Designing a nanobody against a ClbS/DfsB family protein

The surface our binder covers is part helix and part loop, with a patch of aromatic side chains alongside asparagines and arginines. It belongs to a ClbS/DfsB family four-helix bundle protein from an unclassified Burkholderia. Every structure and outcome here is computed rather than measured.

The target sequence: MAIPQTRQELLDAIRTTYEKLAADLAGVPPERAREATLEGHARGTRMSAADLVAYLIGWNQLVLKWCDASAHGRPVDFPDTGYKWNELGRLAQKFYADHAHDDYPGLLHRFADVHARIVSLVERETDESLYGARWYEKYTLGRMIQFNTSSPYANARARLRKWKKAHGIT

The starting nanobody: QVQLVESGGGLVQAGGSLRLSCVVSGSIDELVTMGWYRQAPGKQRELVAAITDFGSTKYVDSVKGRFTISKDNAKKTVYLQMNSLKPEDTADYFCNLSFLRDESNDVWGQGTQVTVSS

This is the structural model for those sequences.
Amino acid sequence: MAIPQTRQELLDAIRTTYEKLAADLAGVPPERAREATLEGHARGTRMSAADLVAYLIGWNQLVLKWCDASAHGRPVDFPDTGYKWNELGRLAQKFYADHAHDDYPGLLHRFADVHARIVSLVERETDESLYGARWYEKYTLGRMIQFNTSSPYANARARLRKWKKAHGIT
Amino acid sequence: QVQLVESGGGLVQAGGSLRLSCVVSGSIDELVTMGWYRQAPGKQRELVAAITDFGSTKYVDSVKGRFTISKDNAKKTVYLQMNSLKPEDTADYFCNLSFLRDESNDVWGQGTQVTVSS
């Protein structure tokens, strides 16, 4: 999939990858959603479908948090307060724990809600604000949003489809 | 297709220094961690040092203060500066590229030998 370079391309990527993923997530039976048999993001680890959703909610919420702090002139703690970029395993465990007691249908609803907020965020931006200058390190705001929305949505769908095939879920 | 080519290995006396280089060829459209691993004869491959696209670094305890990982984005090159070398640093050294959020599909170089004589 081509890297978005405009606001509309970013919106299209976020919407399309979310819609495809959400359809596949809906096909997971709730009673199987906590089986820790998906390949995890770290080599040799496992997670559940529910953990995968919690992970995506967590990253989407961080994008919203970064943009809110930036818009109010506050310092942004990347990737999150108390975490460094080489500690993403710890951060993923925090995301799983934040949602450990949520039922699967409720978790899917929360994902839909945070996704809608991501779309609204991008709709309020312009090509210039998203792509006209570096925003964090060498990356534009649009690129940082894409890294933490459409890209992980597509990756999550590929993981989920592999898992469904291996575990007989239609 | 991403490829990694290491250089800079060789024979060095204890207390000496070497700088390893890893040149990345191909296009990378994802966030990555670049790293150096080593494998001594009869031992498992171990992480030596790693650096993320955002500059966060990590080192195995045995090399802290002696080794420095760095990168040059313009040259698509990752370096390992190895100072105060010891005989136990003798190993094959491998460059690694892993995706910051998907470590299951990493890429390896062919390796470069470092031999530290006492």

Numbering runs sequentially along each chain and follows no antibody scheme. All substitutions are in the binder, whose binding loops are CDR1, CDR2 and CDR3. Each trial alters the best design so far, called the reference, and is compared with it.

We begin with S56W and E103T. S56 in CDR2 rests on target N86, while E103 in CDR3 touches target A42 and hydrogen bonds through its backbone to H41 and R43. Would you expect these substitutions to raise or lower binding? Lower it, most likely. T103 keeps those backbone bonds, but W56 moves onto target K84 and W85, and binder T52 and T57 lose N86. The bulky indole may displace CDR2.

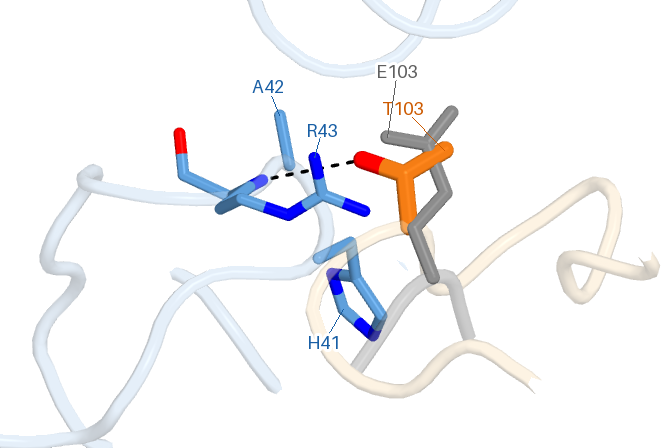
E103T beside target H41, A42 and R43, with the old side chain gray, the new one orange and the target blue. Dashes in these pictures mark polar contacts in a single prediction; the text goes by what most predictions agree on, which may be fewer bonds.

Consider F54H, T57V, K58R and D106E. F54 lies against target W85, Y136, E137, Y139 and M144. T57 bonds through its backbone to target N86, which K58 grazes, and D106 forms a salt bridge with target R43. Does this set improve or worsen predicted binding? It worsens it greatly. No reliable pose emerges, so contacts cannot tell us why.

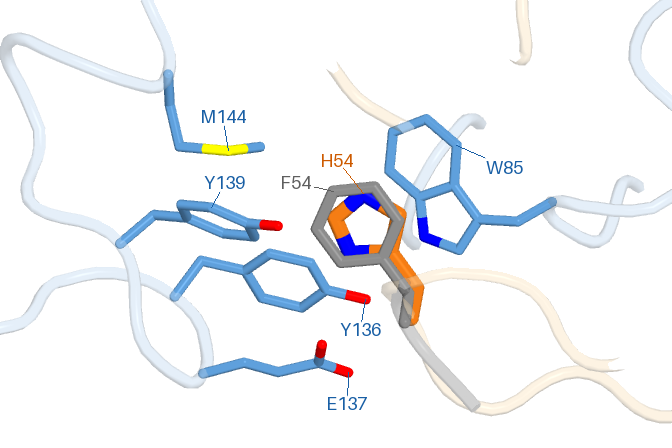
F54H with target W85, Y136, E137, Y139 and M144.

T52H and F54W change a threonine touching target W85 and N86 and the phenylalanine in the aromatic patch. Do they strengthen binding? No, it is predicted to be much weaker. W54 keeps most of the patch, but H52 finds no stable partner, and binder S56 and T57 let go of N86. Perhaps the larger rings crowd CDR2.

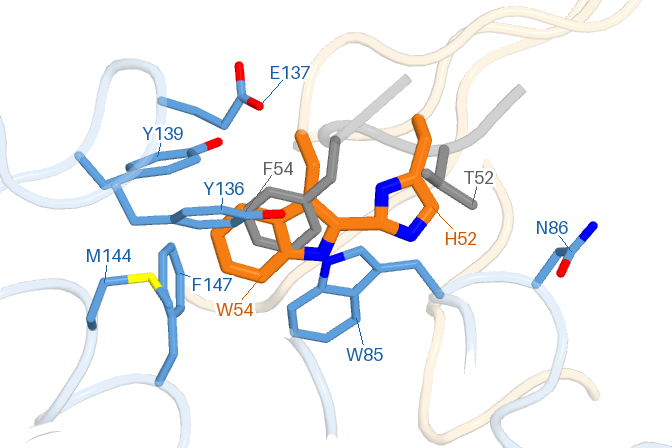
F54W and T52H with target W85, N86, Y136, Y139 and M144.

Take E30N, D53F, F54L and R101Y. E30 skims target R143, F147 and S151, D53 skims target Y139, and F54 fills the aromatic patch. R101 lies on target W59 and hydrogen bonds to N148 and the F147 backbone. What do you predict for target engagement? Probably much weaker engagement. The pose is uncertain, leaving the cause open.

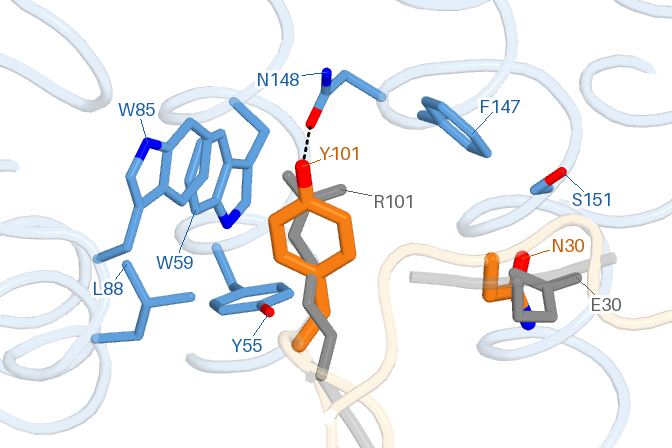
R101Y and E30N with target W59, F147, N148 and S151.

E30Q, L31I, F54Y and S56L alter the lightly engaged E30, the leucine against target Y139 and F147, the ring in the patch and the serine on target N86. With only these differences, would binding remain the same? No, it is predicted to fall sharply. Several substitutions look conservative, yet no dependable pose remains to explain the loss.

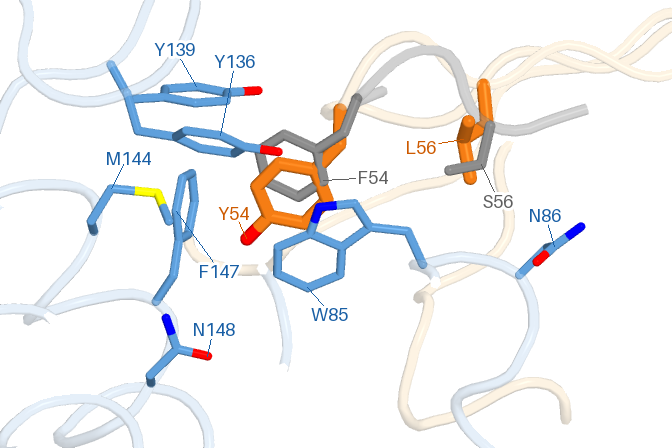
F54Y and S56L with target W85, N86, Y136 and Y139.

Now try T52N, S98A, R101Q and E103P. S98 has no regular partner, while T52 touches target W85 and N86, R101 meets target W59, F147 and N148, and E103 follows the target's H41 to R43 loop. Should we expect binding to rise or fall? To fall, most likely. N52 bonds to the target's W85 backbone, and Q101 keeps W59 and N148 while adding a backbone bond to target Y55. P103 loses the backbone pairing with H41. Proline lacks an amide hydrogen, making it a plausible but unisolated cause.

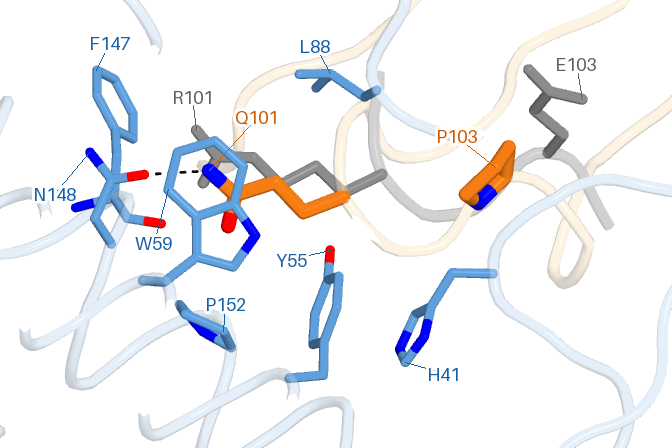
R101Q and E103P with target H41, Y55, W59 and N148.

E30R reverses a charge near target R143, F147 and S151, and E103D shortens the side chain on target A42. Is predicted binding better or worse? Worse. R30 makes only glancing contacts, D103 touches A42 and R43 but loses the pairing with target H41, and binder D29 loses its backbone bond to R143. Either lost bond could matter.

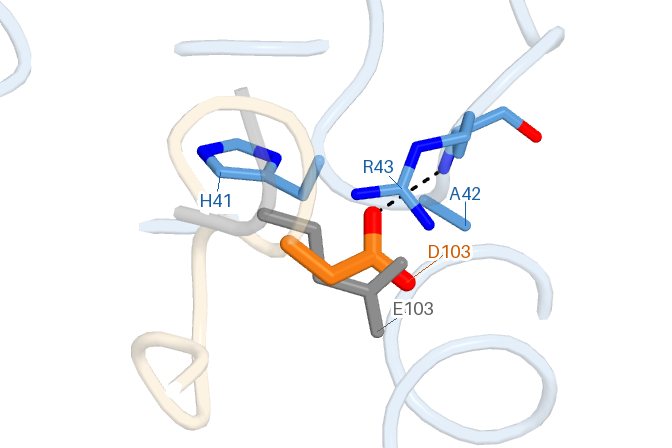
E103D with target H41, A42 and R43.

F54Y adds a hydroxyl to the ring in the aromatic patch, and T57N replaces a residue whose backbone bonds to target N86. Does the pair strengthen binding? No, modelled binding weakens. Y54 loses target M144, N57 has no lasting contact, and binder T52 leaves N86. The hydroxyl may suit this greasy site poorly, though T57N could equally be responsible.

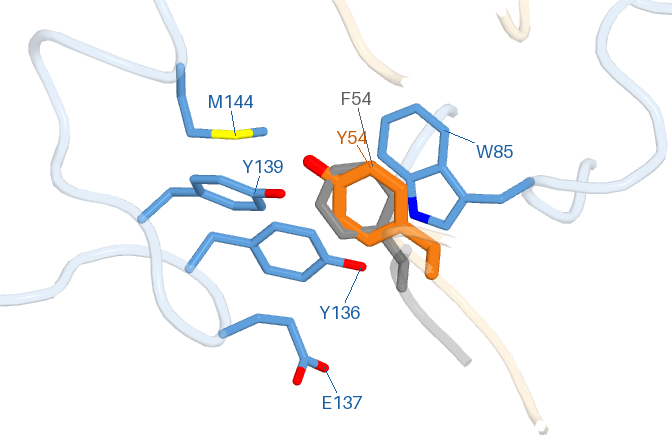
F54Y with target W85, Y136, E137, Y139 and M144.

L31I reshapes the side chain on target Y139 and F147, while R101M replaces the arginine that meets target W59, F147 and N148. What follows for engagement? It is predicted to be far weaker. I31 retains only F147, and M101 only W59. Methionine cannot reproduce the arginine's hydrogen bonds, which probably compounds the lost packing on Y139.

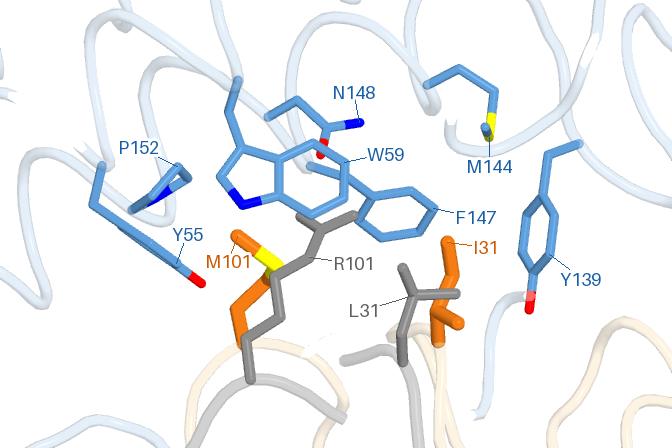
R101M and L31I with target W59, Y139, F147 and N148.

F54W enlarges the ring in the aromatic patch, and L100A trims the leucine resting on target L88. Would binding stay the same? No, computed binding drops steeply. W54 loses target Y139 and M144, and A100 scarcely reaches L88. Poorer hydrophobic packing at both sites is a likely reason.

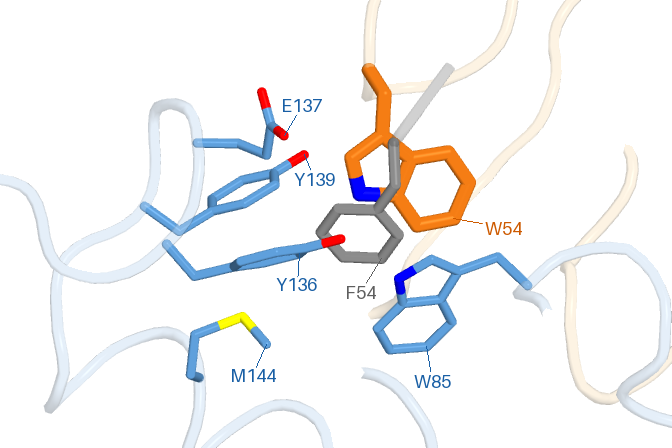
F54W with target W85, Y136, E137, Y139 and M144.

L31P and S56K replace the leucine on target Y139 and F147 and the serine on target N86. Would you expect higher or lower binding? Lower, most likely. K56 still touches N86, but P31 loses Y139, and binder R101 loses its bond to the F147 backbone. That casts more suspicion on the proline, without proving it.

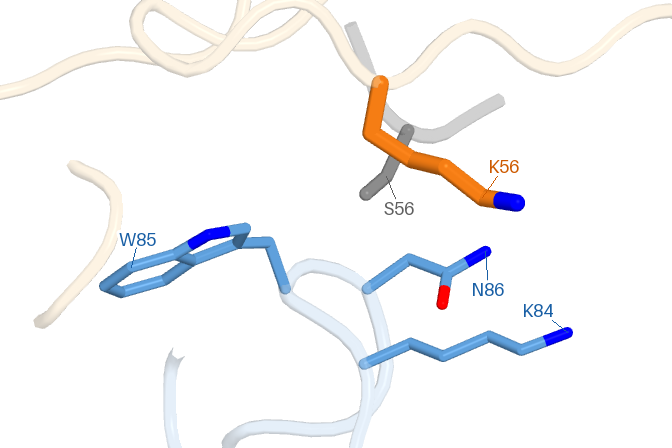
S56K with target K84, W85 and N86.

D53V and D102T each remove an acid. D53 merely brushes target Y139, whereas D102 hydrogen bonds to target N155 and forms a salt bridge with R159. Does this improve or worsen predicted binding? It worsens it considerably. There is no trustworthy pose, so blaming the removal of R159's partner is only a guess.

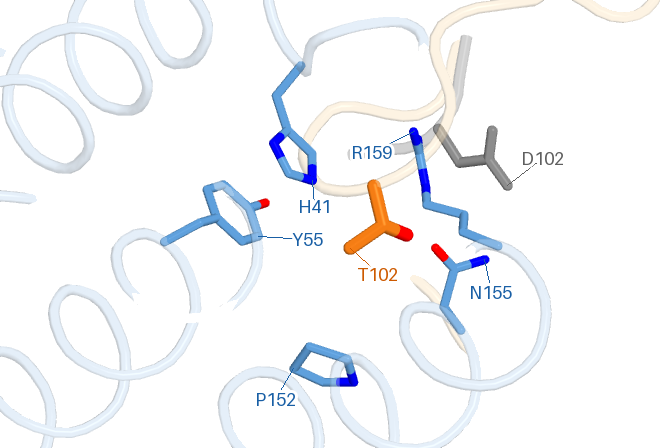
D102T with target H41, Y55, P152, N155 and R159.

L100M and D106S change the leucine on target L88 and the aspartate paired with target R43. Do they strengthen binding? Yes, predicted binding is stronger, and both are carried into a new reference. M100 spans target W85 and L88, while S106 only grazes R43. The flexible methionine may fit this hydrophobic surface better, and the salt bridge seems dispensable, but neither substitution is tested alone.

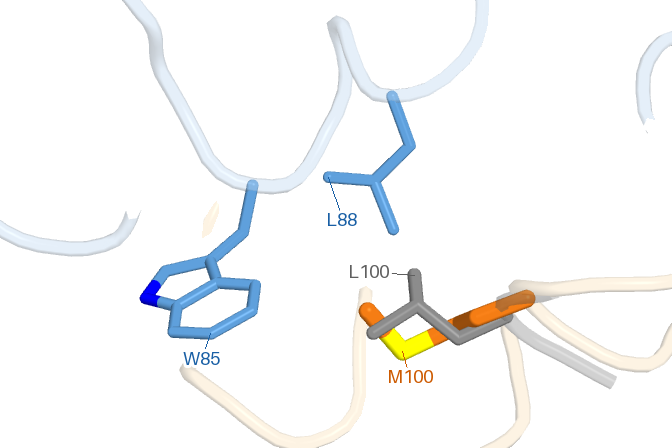
L100M with target W85 and L88.

L31A shortens the leucine on target Y139 and F147, and S106T adds a methyl group to the serine near target R43. What happens to engagement? It is expected to weaken. A31 keeps only F147, T106 has no consistent contact, and binder F54 trades target E137 for F147. Alanine is probably too short to reach Y139.

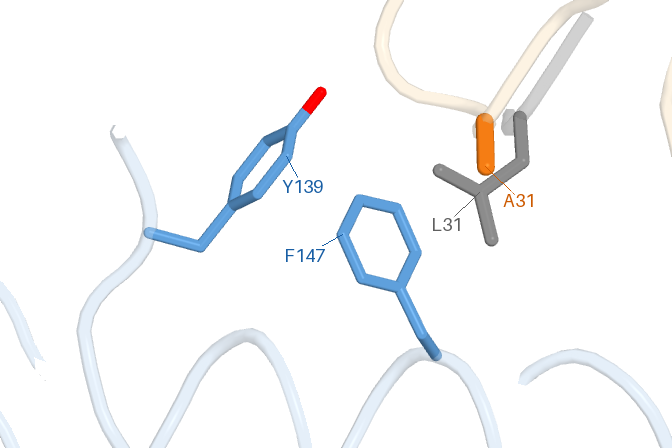
L31A with target Y139 and F147.

Consider L31F, D53E, F54Q and R101L. L31 and F54 both press on target Y139, D53 brushes it, and R101 meets target W59, F147 and N148. Would binding be unchanged? No, a large decrease is predicted. The binder cannot be placed with confidence, though giving up both the ring at 54 and the polar group at 101 is plausibly costly.

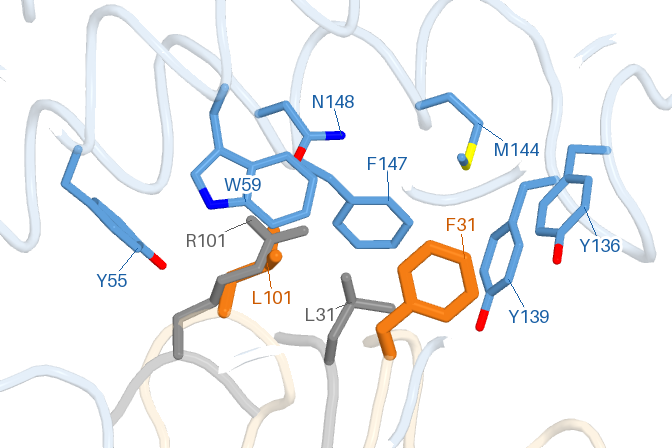
R101L and L31F with target W59, Y139, F147 and N148.

Take D29N, L31Y, F54S and S104D. D29 touches target I3 and bonds through its backbone to R143, L31 and F54 cover the aromatic patch, and S104 skims target E39 and R43. Should predicted binding go up or down? Far down, most likely. Serine could hardly cover what phenylalanine does, but without a settled pose that explanation is conjecture.

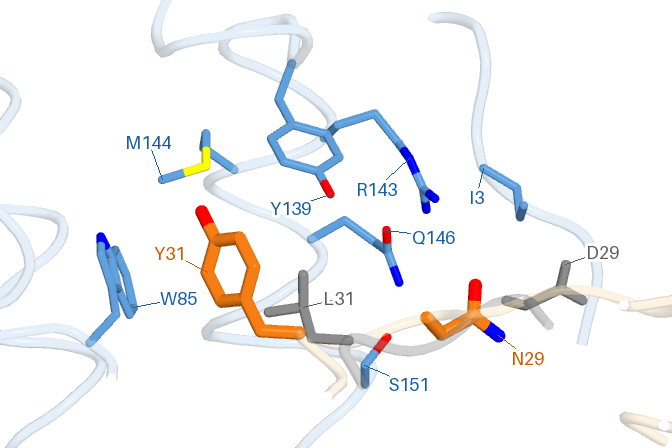
L31Y and D29N with target I3, Y139, R143 and Q146.

Now try E30D, T52N, F99L and R101Q. In the reference, E30 grazes target S151, T52 rests on target N86, F99 has no stable partner, and R101 meets target W59, F147 and N148. Does predicted binding improve or worsen? It improves greatly, and this design becomes the reference. D30 stays peripheral, N52 bonds to the target's W85 backbone, and L99 reaches target N155. Q101 lies against target Y55 and W59, bonding to N148 and, through its backbone, to Y55. Binder Y37 and N96 also gain bonds to target R43. Since T52N and R101Q appeared in an earlier losing trial, context seems to matter: L99 may help reseat CDR3, and E103 is now retained.

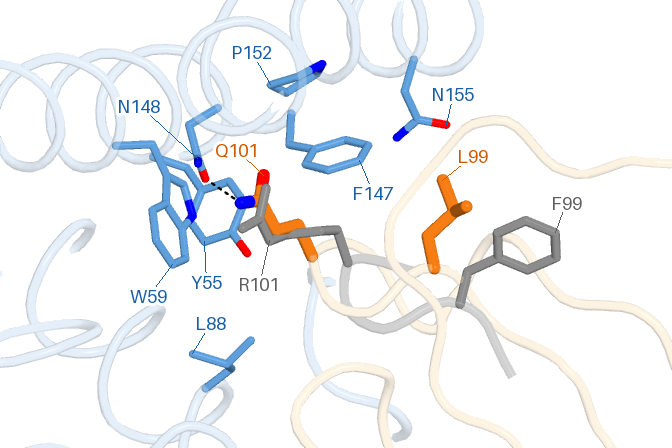
R101Q and F99L with target Y55, W59, N148 and N155.

This is the best design overall. It carries E30D, T52N, F99L, L100M, R101Q and D106S, has a confidently modelled interface, and is predicted to bind far better than the start.

Its sequence: QVQLVESGGGLVQAGGSLRLSCVVSGSIDDLVTMGWYRQAPGKQRELVAAINDFGSTKYVDSVKGRFTISKDNAKKTVYLQMNSLKPEDTADYFCNLSLMQDESNSVWGQGTQVTVSS

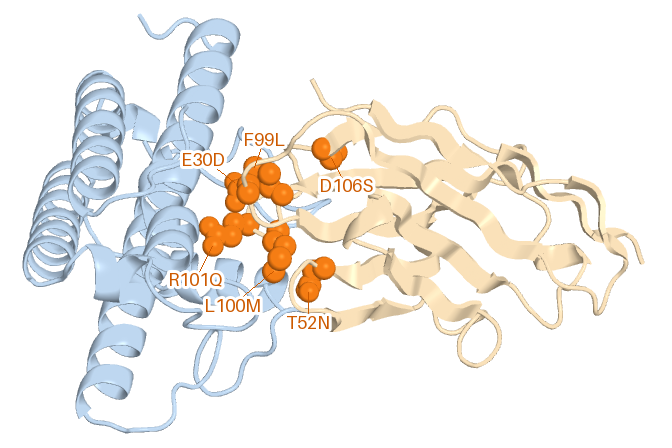
The final complex, with the target pale blue, the binder pale orange and the side chains that differ from the start as orange spheres.

So what does this target want from a binder? Every trial combines substitutions, so each preference is an inference. For packing, the predictions favor leucine at binder position 31 against target Y139 and F147, phenylalanine at 54 among target W85, Y136, Y139 and M144, and methionine at 100 across target W85 and L88. Leucine at 99 adds contact with target N155.

Around that core they favor polar partners: asparagine at binder position 52 for the target's W85 backbone, glutamine at 101 for target N148, and aspartate at 102 for target N155 and R159. They also favor keeping binder S56 and T57 against target N86, and E103 with its backbone paired to target H41. Binder D29 forms a salt bridge with target R143 in the final model, while position 106 appears to need no acid.

The predictions argue against replacing binder L31 or F54, even with close relatives, and against bulky residues at 52 or 56, alanine at 100, a purely hydrophobic side chain at 101, or substitutions that disturb the bonds made by 102 and 103.